# Changing an antibody Fv against dynein light chain

Target, dynein light chain: MADDNKSPPPTAREKLDAQIKSADMTDDMQQEAIEVAQEAMGKFSIEKDIAQHIKRTFDDRKGPTWHCIVGRNFGSYVTHETKHFIYFYLGHCAILLFKTQ

Starting Fv, numbered sequentially along each chain: VH: QVQLLESGAVLARPGTSVKISCKASGFSKYDKGYHWVKQRPGQGLEWIGGNRQYDGKLMYDPKFQGRVTITADTSTSTVFMELSSLRSEDTAVYYCARGTSVLFEYWGQGTLVTVSS VL: DIQMTQSPSSLSASVGDRVTITCKASQDISDRLSWYQQKPEKAPKSLIYYASILADGVPSRFSGSGSGTDYTLTISSLQPEDFATYYCLQGDSYPLTFGGGTKVEIK

A model of the two together, with the target as the first chain:
């Protein structure tokens, strides 16, 4: 990663904008979730690998047990720990991230 | 931008204690895990202990438990390691590192502790 | 405690060679393994985490592979700046344990 996206063009760069659709999560943690998802999408192209990276990162940083689903079009119905749920779009991906226990 | 700065080199006598500081700057408040790593001259890396990032639980290698105490001052973003009852084999460089158990992403410059009789 | 057996302890190679370093854990560590590079008189630098993911800024000639108990760091085309000592670290169980290190010398 070293092409035309390292200089100070207004973008630049690389971050896809997040669209938070639903959240029960502190603002700091929401921002961390978005950043980890951006990292995952930069490193992986397959949705299950993106989800694995987000889940493992949150398990290690925030403690188990997190669950992550990445896709384009899905329904979900889950129970989550209070203040540990976010659903957001990042580019064309819908990302559901939540903690149980 | 992101930096871990350790305190300066120490010359100590056997049987005394040393306390090393590690000041963090430029970090977001997302990451709070710190680890201490020992390296004797010409030798490999050895984990001493650290705090688990998500609950703060202190974990020590049993070889050092009882002689090592890890503390923190969150108001100054500084972590400390105190090693007591110093012996000649404690002569080493001591690194602080920041990250999770699967990635020590940032490292201090190391603190040389020399224990001489 | 999980023992990490790293091999070889040292090796010599020429610029351009493929270099392979292994770490074997005494029990399954579920890909919770990282690799570090250390040059003389310097702090270690992270290379790889979760066994196979490159840390930011690490050249693509570095790669990691393996699962379970057996893990490998590969340098596909050795460069002069790769002269260093390499360590693995298991992050599955406390106490965290490093491998013994592999010193890579350039011929």
């Amino acid at each position: 990663m070293a092409d035309d996206n390292k200089s100070p063009p207004p973008t630049a760069r690389e971050k896809l904008d997040a669209q938070i659709k639903s959240a029960d999560m502190t603002d700091d943690m929401q921002q961390e979730a978005i950043e980890v998802a951006q990292e995952a999408m930069g490193k992986f192209s397959i949705e299950k690998d993106i989800a694995q990276h987000i889940k493992r990162t949150f398990d290690d940083r925030k403690g188990p047990t997190w669950h992550c689903i990445v896709g384009r079009n899905f329904g979900s119905y889950v129970t989550h720990e209070t203040k540990h749920f976010i659903y957001f779009y990042l580019g064309h991906c819908a990302i559901l991230l939540f903690k149980t226990q | 931008q992101v930096q871990l700065l350790e305190s300066g080199a120490v010359l100590a006598r056997p049987g005394t204690s040393v306390k090393i500081s590690c000041k963090a700057s430029g970090f977001s408040k997302y990451d709070k895990g710190y680890h201490w790593v020992k390296q004797r001259p010409g030798q490999g890396l050895e984990w001493i202990g650290g705090n688990r990032q998500y609950d703060g639980k202190l974990m020590y290698d049993p070889k050092f438990q009882g002689r090592v105490t890890i503390t923190a001052d969150t108001s100054t973003s500084t972590v400390f390691m105190e090693l007591s009852s110093l012996r000649s084999e404690d002569t080493a460089v001591y690194y602080c590192a920041r990250g999770t158990s699967v990635l020590f992403e940032y490292w201090g410059q190391g603190t040389l502790v020399t224990v001489s009789s | 405690d999980i023992q990490m057996t790293q091999s070889p302890s040292s090796l010599s190679a020429s610029v351009g060679d493929r270099v392979t370093i292994t770490c074997k854990a005494s029990q399954d560590i579920s890909d919770r393994l990282s690799w570090y590079q250390q040059k003389p008189e310097k702090a270690p630098k992270s290379l790889i985490y979760y066994a196979s993911i490159l840390a930011d800024g690490v050249p693509s000639r570095f790669s990691g592979s393996g699962s379970g108990t057996d893990y490998t760091l590969t340098i596909s085309s050795l460069q002069p700046e790769d002269f260093a000592t390499y360590y693995c670290l298991q992050g599955d169980s406390y106490p965290l344990t490093f491998g013994g290190g592999t010193k890579v010398e350039i011929k």

All structures here are modeled, so every effect on binding is a prediction rather than a measurement.

## VH Y30D and T100Y

In the starting design, VH Tyr30 rests against target Glu32, and VH Thr100 against target Asp60. The binder with Y30D and T100Y is predicted to be a far weaker hit, so the start remains the running best.

The mutant has no reliable bound model. An aspartate near target Glu32 may be repelled, and tyrosine may be too bulky for the threonine site.

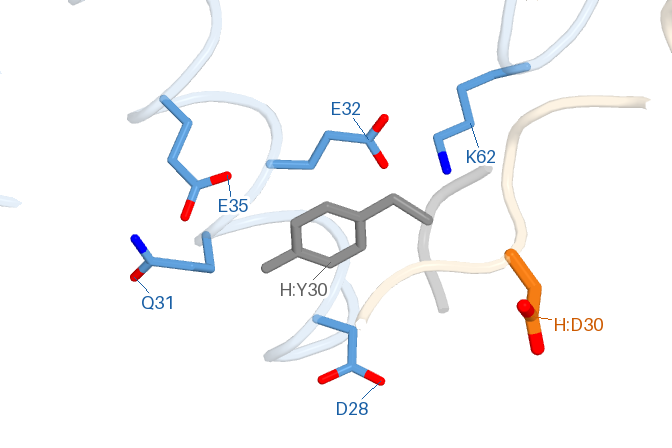
VH Y30D is overlaid on the earlier pose, with the old side chain gray, the new one orange, and target residues including Glu32 and Glu35 blue. Only one of the repeated predictions is pictured each time, with dashes for its possible hydrogen bonds; the text follows the consensus of the predictions, so the two can differ.

## VH Y30P and T100D, VL R32L

This mutant alters the same two VH positions, along with VL Arg32, which forms a salt bridge with target Asp60. In silico, its affinity declines sharply relative to the running best.

Its placement on the target is uncertain. Removing a positive partner of target Asp60 while adding a negative neighbor is plausibly unfavorable, and proline could distort CDR-H1.

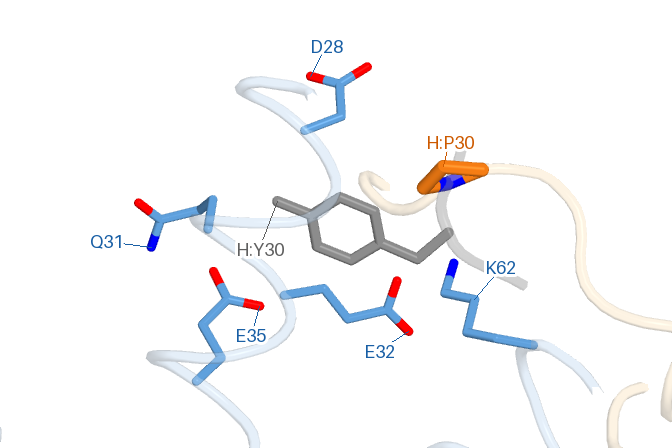
VH Y30P is overlaid on the earlier pose near target Asp28, Glu32 and Glu35.

## VH Y54Q, VL Y50W and I53F

VH Tyr54 lies on the target loop of Lys62, Gly63 and Pro64. VL Tyr50 hydrogen-bonds to target Asp60 and the Arg56 backbone, while VL Ile53 touches target Lys43 and Phe44. As far as predicted binding goes, changing all three is roughly neutral, and none is kept.

VH Gln54 loses target Pro64, and VL Trp50 keeps the Asp60 bond but not the backbone one. VL Phe53 reaches target Phe44, Gln52, His53 and Arg56, and VL Asp31 and Tyr49 gain polar contacts. Gains and losses may cancel.

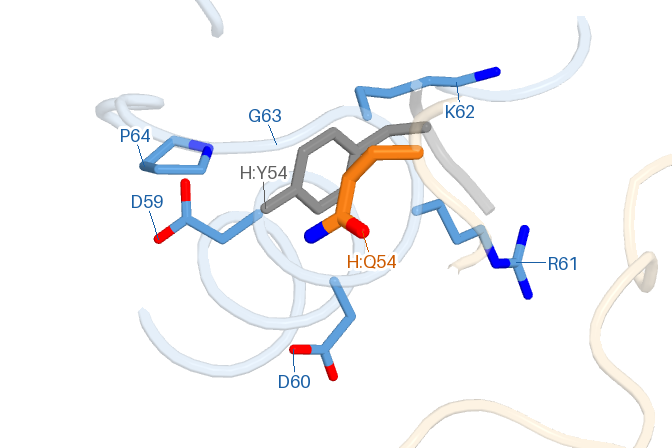
VH Y54Q is shown beside target Lys62, Gly63 and Pro64.

## VH Y30M and Y54L

Here two aromatic rings give way to nonaromatic side chains: VH Tyr30, against target Glu32, and VH Tyr54, against the target's Lys62–Pro64 loop. Predicted binding is greatly diminished.

No dependable pose emerges. Methionine and leucine are hydrophobic but have no flat face or hydroxyl, which suggests that hydrophobicity alone is not enough at one or both sites.

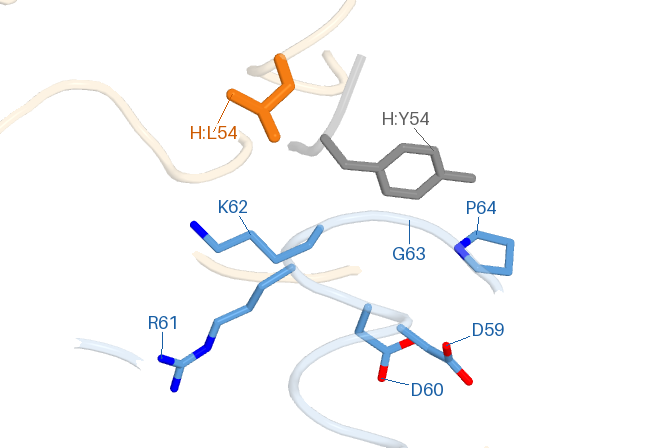
VH Y54L is overlaid on the earlier pose beside target Lys62, Gly63 and Pro64.

## VH Y30K, VL Y50D and L54R

VH Tyr30 contacts target Glu32, VL Tyr50 engages target Arg56 and Asp60, and the VL Leu54 backbone hydrogen-bonds to target Lys43. Against the target, the triple mutant is predicted to perform far worse than the running best.

The model cannot place it with confidence. Lysine might suit target Glu32, but the VL changes could put like charges together, aspartate by target Asp60 and arginine by target Lys43.

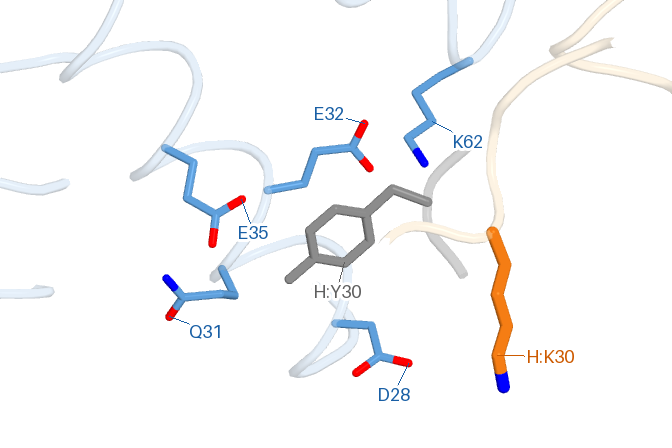
VH Y30K is overlaid on the earlier pose near target Asp28, Glu32 and Glu35.

## VH Y30F, VL Y49H and Y50N

Three tyrosines change: VH Tyr30 on target Glu32, the VL framework residue Tyr49 on target His53, and VL Tyr50 on target Arg56 and Asp60. Bearing these substitutions, the binder is expected to bind much less strongly.

Its contacts cannot be assigned. Phenylalanine removes only a hydroxyl, so shrinking the neighboring VL tyrosines may matter more, although this mutant cannot separate the effects.

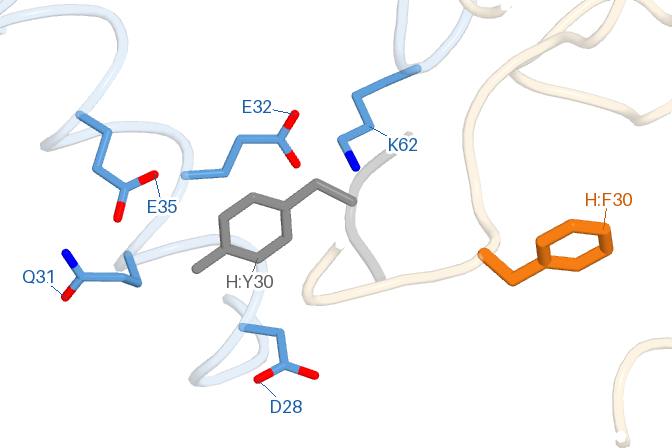
VH Y30F is overlaid on the earlier pose near target Gln31, Glu32 and Glu35.

## VH Y30H, D31I and Y54W

VH Tyr30 leans on target Glu32, VH Asp31 only grazes target Arg61, and VH Tyr54 covers the target's Lys62–Pro64 loop. The binder with Y30H, D31I and Y54W is a far stronger predicted hit and becomes the running best.

VH His30 adds a hydrogen bond to target Glu32, VH Ile31 settles against target Arg61, and VH Trp54 covers the same loop with a larger ring system. Elsewhere, VH Thr100 and VL Tyr49 lose their packing, and VL Asp56 is no longer close to the like-charged target Glu39. Better burial and the new bond may explain the gain, but no single change can take the credit.

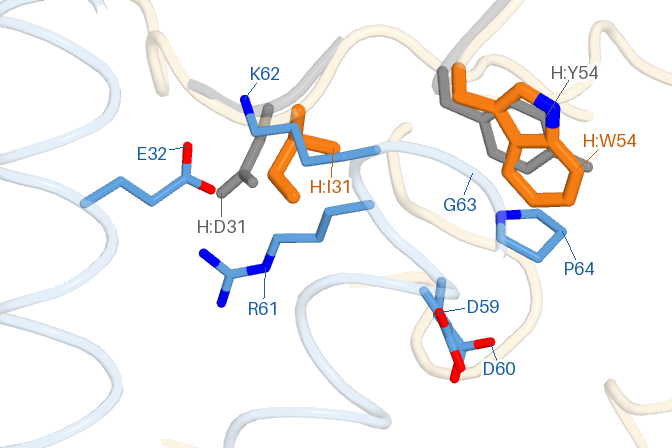
VH Y54W and D31I are shown with target Arg61, Lys62, Gly63 and Pro64.

## VH V102N, VL I53L

In the new running best, VH Val102 makes marginal contact with target Asp60, and VL Ile53 rests on target Lys43. In silico, the double mutant's affinity declines.

VH Asn102 hydrogen-bonds to target Asp60, while VL Leu53 shifts to target Phe44. The new bond may not repay the cost of stripping water from polar groups, or the lost Lys43 packing may matter.

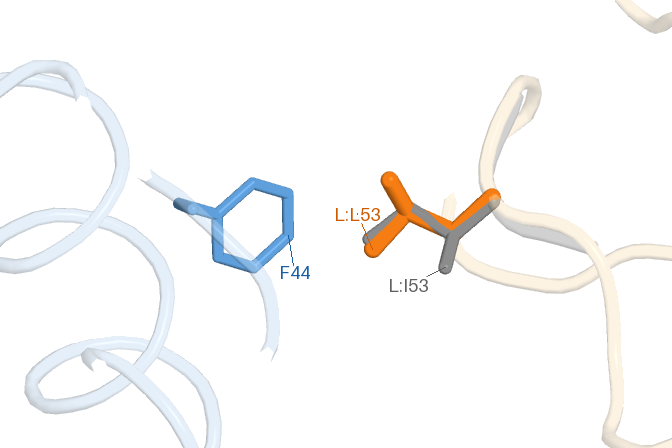
VL I53L is shown by target Phe44, with the old binder overlaid on the new pose.

## VL D31N, Y49D and Y50L

In the running best, VL Asp31 pairs with target Arg56, VL Tyr49 hydrogen-bonds to target Glu39, and VL Tyr50 engages target His53, Arg56 and Asp60. For predicted binding, replacing all three is highly detrimental.

No trustworthy complex results. Likely costs include a lost salt bridge, two missing rings and a new negative charge near target Glu39.

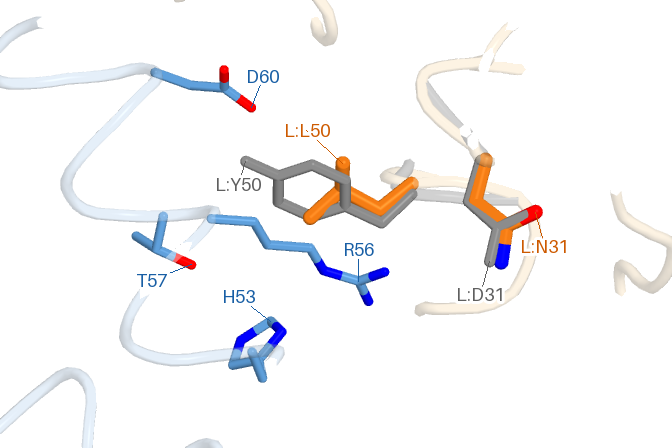
VL Y50L and D31N are overlaid on the earlier pose with target His53, Arg56 and Asp60.

## VH H30Y, VL Y49Q and Y50W

Here the changes fall on VH His30, bonded to target Glu32, VL Tyr49, bonded to target Glu39, and VL Tyr50, bonded to target Arg56 and Asp60. Modeled binding is greatly diminished.

VH Tyr30 gains a hydrogen bond to target Glu35, and VH Thr100 gains one to target Asp60. However, VL Gln49 makes no lasting contact, and VL Trp50 lies on target Arg56 without either former bond. The VL losses probably outweigh the VH gains.

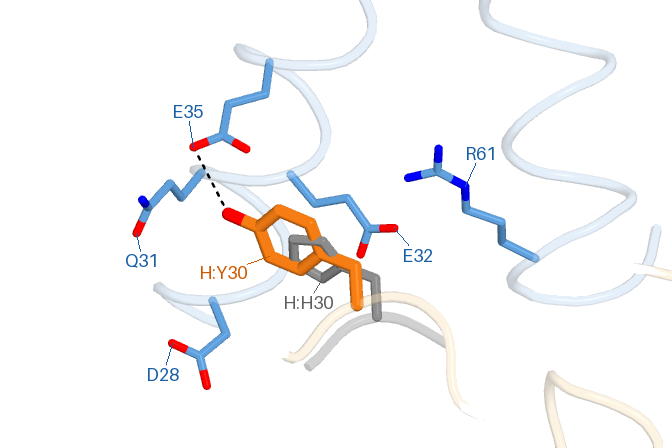
VH H30Y is shown with target Asp28, Glu32 and Glu35.

## VH H30Y and Q53H, VL D92R

VH His30 bonds to target Glu32, VH Gln53 lies against target Arg61, and VL Asp92 has no consistent target contact. This form is predicted to perform far worse than the running best.

With no reliable pose, contacts cannot explain the result. VH Tyr30 is compatible with the starting complex, so suspicion falls more on the other two changes.

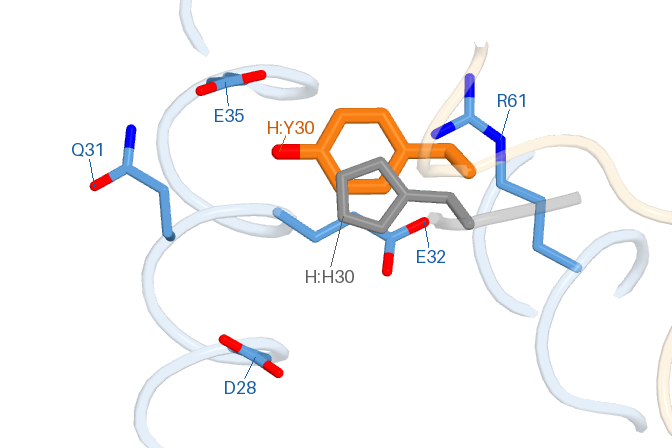
VH H30Y is shown near target Glu32, Glu35 and Arg61.

## VH W54A and T100S, VL Y50Q

VH Trp54 covers the target's Lys62–Pro64 loop, VH Thr100 brushes target Asp60 and Arg61, and VL Tyr50 contacts target His53, Arg56 and Asp60. Bearing these three substitutions, the binder is expected to bind far less strongly.

Its bound position is unresolved. Removing a large ring from each chain probably costs more than trimming a methyl group from threonine.

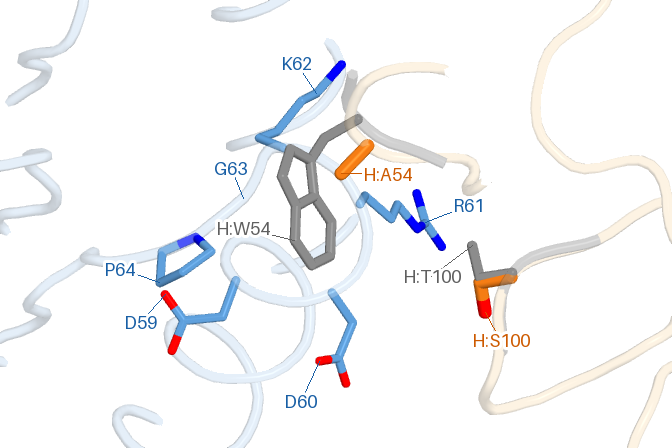
VH W54A and T100S are overlaid on the earlier pose along target Asp59 through Pro64.

## VL Y49E

VL Tyr49, which hydrogen-bonds to target Glu39, changes alone. The binder with Y49E is a far weaker predicted hit than the running best.

VL Glu49 finds no stable partner, although VH Val102 gains contact with target Asp60. This single change shows that the framework position matters in the model, probably through loss of the ring, repulsion from target Glu39, or both.

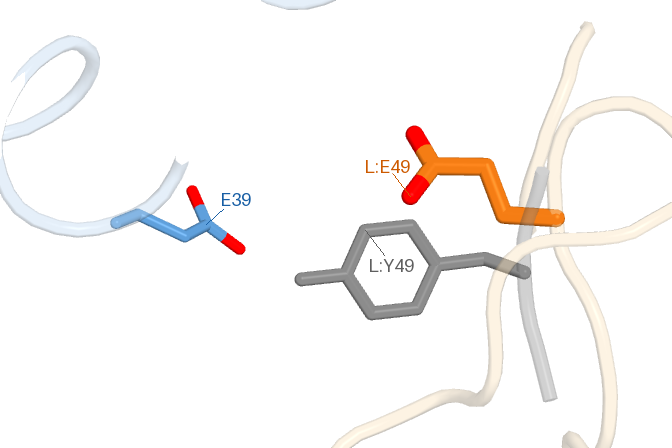
VL Y49E is shown with target Glu39.

## VL R32G and I53L

VL Arg32 forms a salt bridge with target Asp60, and VL Ile53 touches target Lys43. In silico, the affinity of the R32G and I53L mutant falls steeply relative to the running best.

VL Gly32 makes no steady contact, VL Leu53 again moves to target Phe44, and VL Tyr50 loses its bond to the target Arg56 backbone. The drop exceeds that of the earlier I53L mutant, which points toward the missing arginine without isolating it.

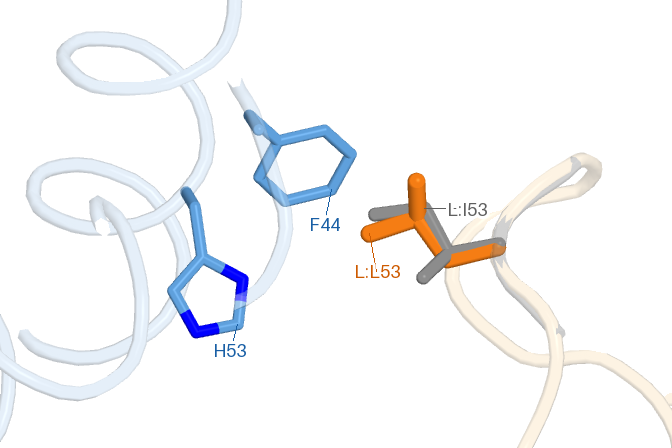
VL I53L is shown by target Phe44 and His53, with the old binder overlaid on the new pose.

## VL Y49W

Tryptophan replaces VL Tyr49, the hydrogen-bond partner of target Glu39. As far as predicted binding goes, Y49W is about neutral, and the running best keeps tyrosine.

VL Trp49 trades that bond for packing against target His53, and VH His30 gains a bond to target Glu35. Set beside Y49E, this suggests that the Glu39 bond is dispensable when a large aromatic side chain makes other contacts.

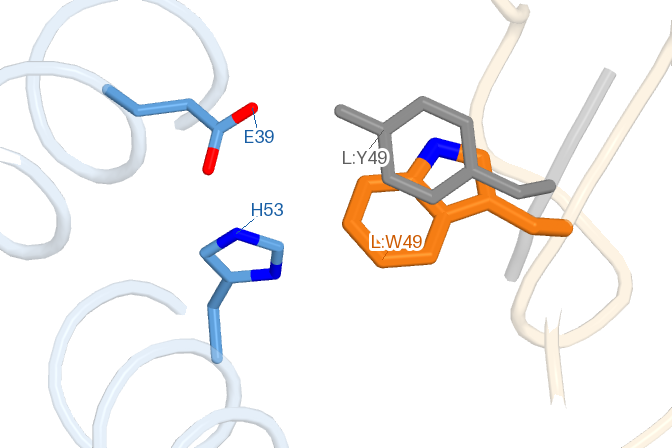
VL Y49W is shown with target Glu39 and His53.

## VL I53V

Here VL Ile53, which rests on target Lys43, is shortened by one carbon. Predicted binding is enhanced, and I53V joins the running best.

VL Val53 keeps the Lys43 contact. New packing appears between VH Lys29 and target Asp28, VH Val102 and target Asp60, and VL Tyr49 and target His53. Unlike leucine, valine retains isoleucine's branching next to the backbone, and its smaller size may let the Fv sit closer.

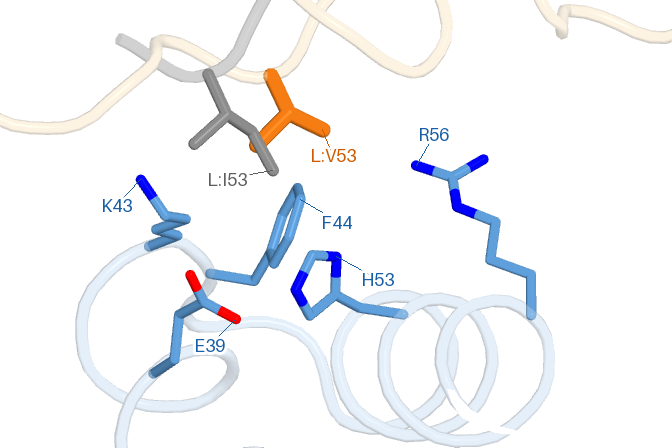
VL I53V is shown among target Lys43, Phe44 and His53.

## VH H30Y and E105A

VH His30 hydrogen-bonds to target Glu32, while VH Glu105 in CDR-H3 has no persistent target contact. The form with H30Y and E105A is predicted to perform better than the running best, and both changes are carried forward.

VH Tyr30 spans target Glu32 and Glu35 and bonds to the latter, although VH Lys29, Ile31 and Val102 lose some packing. VH Ala105 makes no steady contact, but removing a negative charge could help near this acidic surface. H30Y also appears in two much poorer mutants, so its companions seem to matter, and neither change here can be credited alone.

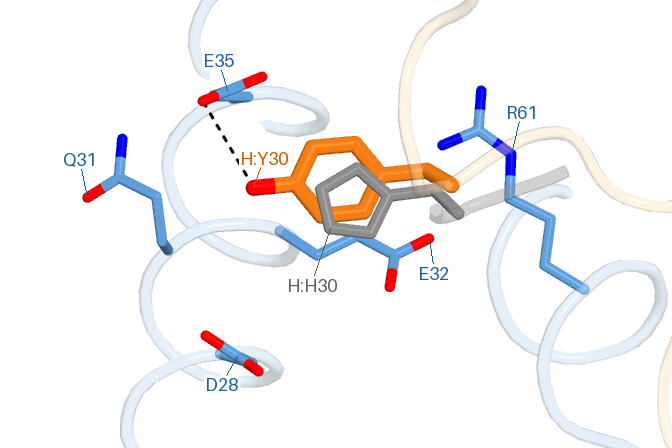
VH H30Y is shown with target Gln31, Glu32 and Glu35.

## VL R32H and A55S

VL Arg32 pairs with target Asp60, and VL Ala55 only skims target Lys43. Bearing R32H and A55S, the binder is expected to bind less strongly, and neither change is kept.

VL His32 scarcely reaches target Asp60, while VL Ser55 remains peripheral. Histidine is shorter than arginine and mostly uncharged, so the lost salt bridge is the likelier cause.

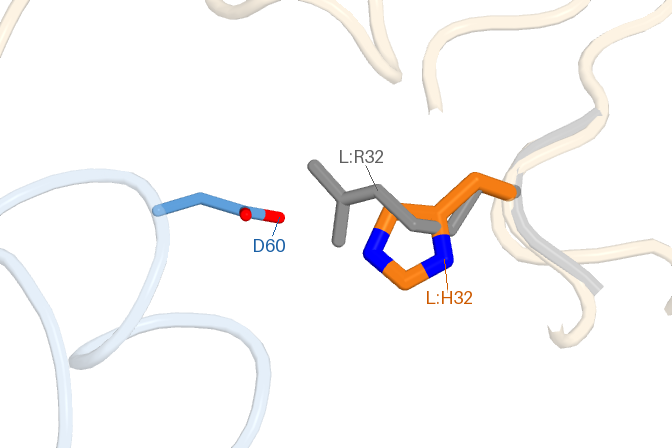
VL R32H is shown with target Asp60.

## The final design and what the target favors

The best design overall carries VH D31I, Y54W and E105A with VL I53V, and VH position 30 is back to tyrosine. Its interface is confidently modeled, and its predicted binding is far better than that of the start.

Final sequence: VH: QVQLLESGAVLARPGTSVKISCKASGFSKYIKGYHWVKQRPGQGLEWIGGNRQWDGKLMYDPKFQGRVTITADTSTSTVFMELSSLRSEDTAVYYCARGTSVLFAYWGQGTLVTVSS VL: DIQMTQSPSSLSASVGDRVTITCKASQDISDRLSWYQQKPEKAPKSLIYYASVLADGVPSRFSGSGSGTDYTLTISSLQPEDFATYYCLQGDSYPLTFGGGTKVEIK

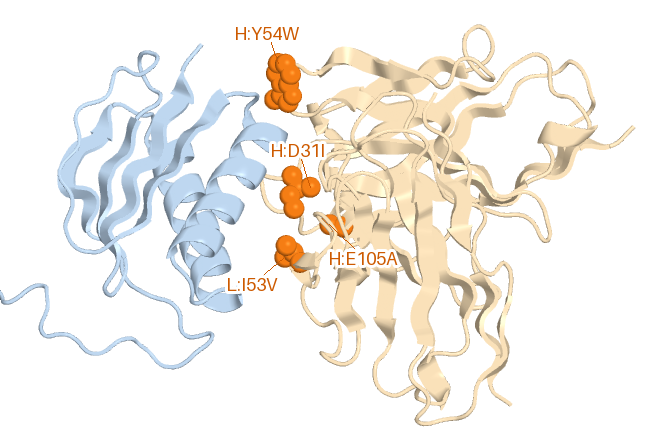
The final complex shows the target in pale blue and the binder in pale orange, with side chains that differ from the start as orange spheres.

On VH, the predictions favor a broad aromatic residue at position 54 over target Lys62, Gly63 and Pro64, although glutamine is tolerated in one combination. At position 30 they favor a ring that can hydrogen-bond, tyrosine or histidine, facing target Glu32 and Glu35. VH Lys29 pairs with target Asp28, and VH Gln53 rests on target Arg61. VH Ile31 and Ala105 both replace acids and accompany gains, but neither is tested alone.

On VL, the predictions favor Arg32 for its salt bridge to target Asp60, and Tyr50 for its bonds to that residue and the target Arg56 backbone. Position 49 suits a large aromatic near target His53, and position 53 a compact valine by target Lys43 and Phe44. The VL Leu54 backbone and VL Asp56 also hold target Lys43.

The models argue against placing acids near target Glu32, Glu39 or Asp60, giving up VL Arg32, or stripping several interface rings at once. An added hydrogen bond is not enough to expect tighter binding, because several mutants gain one and still fare worse.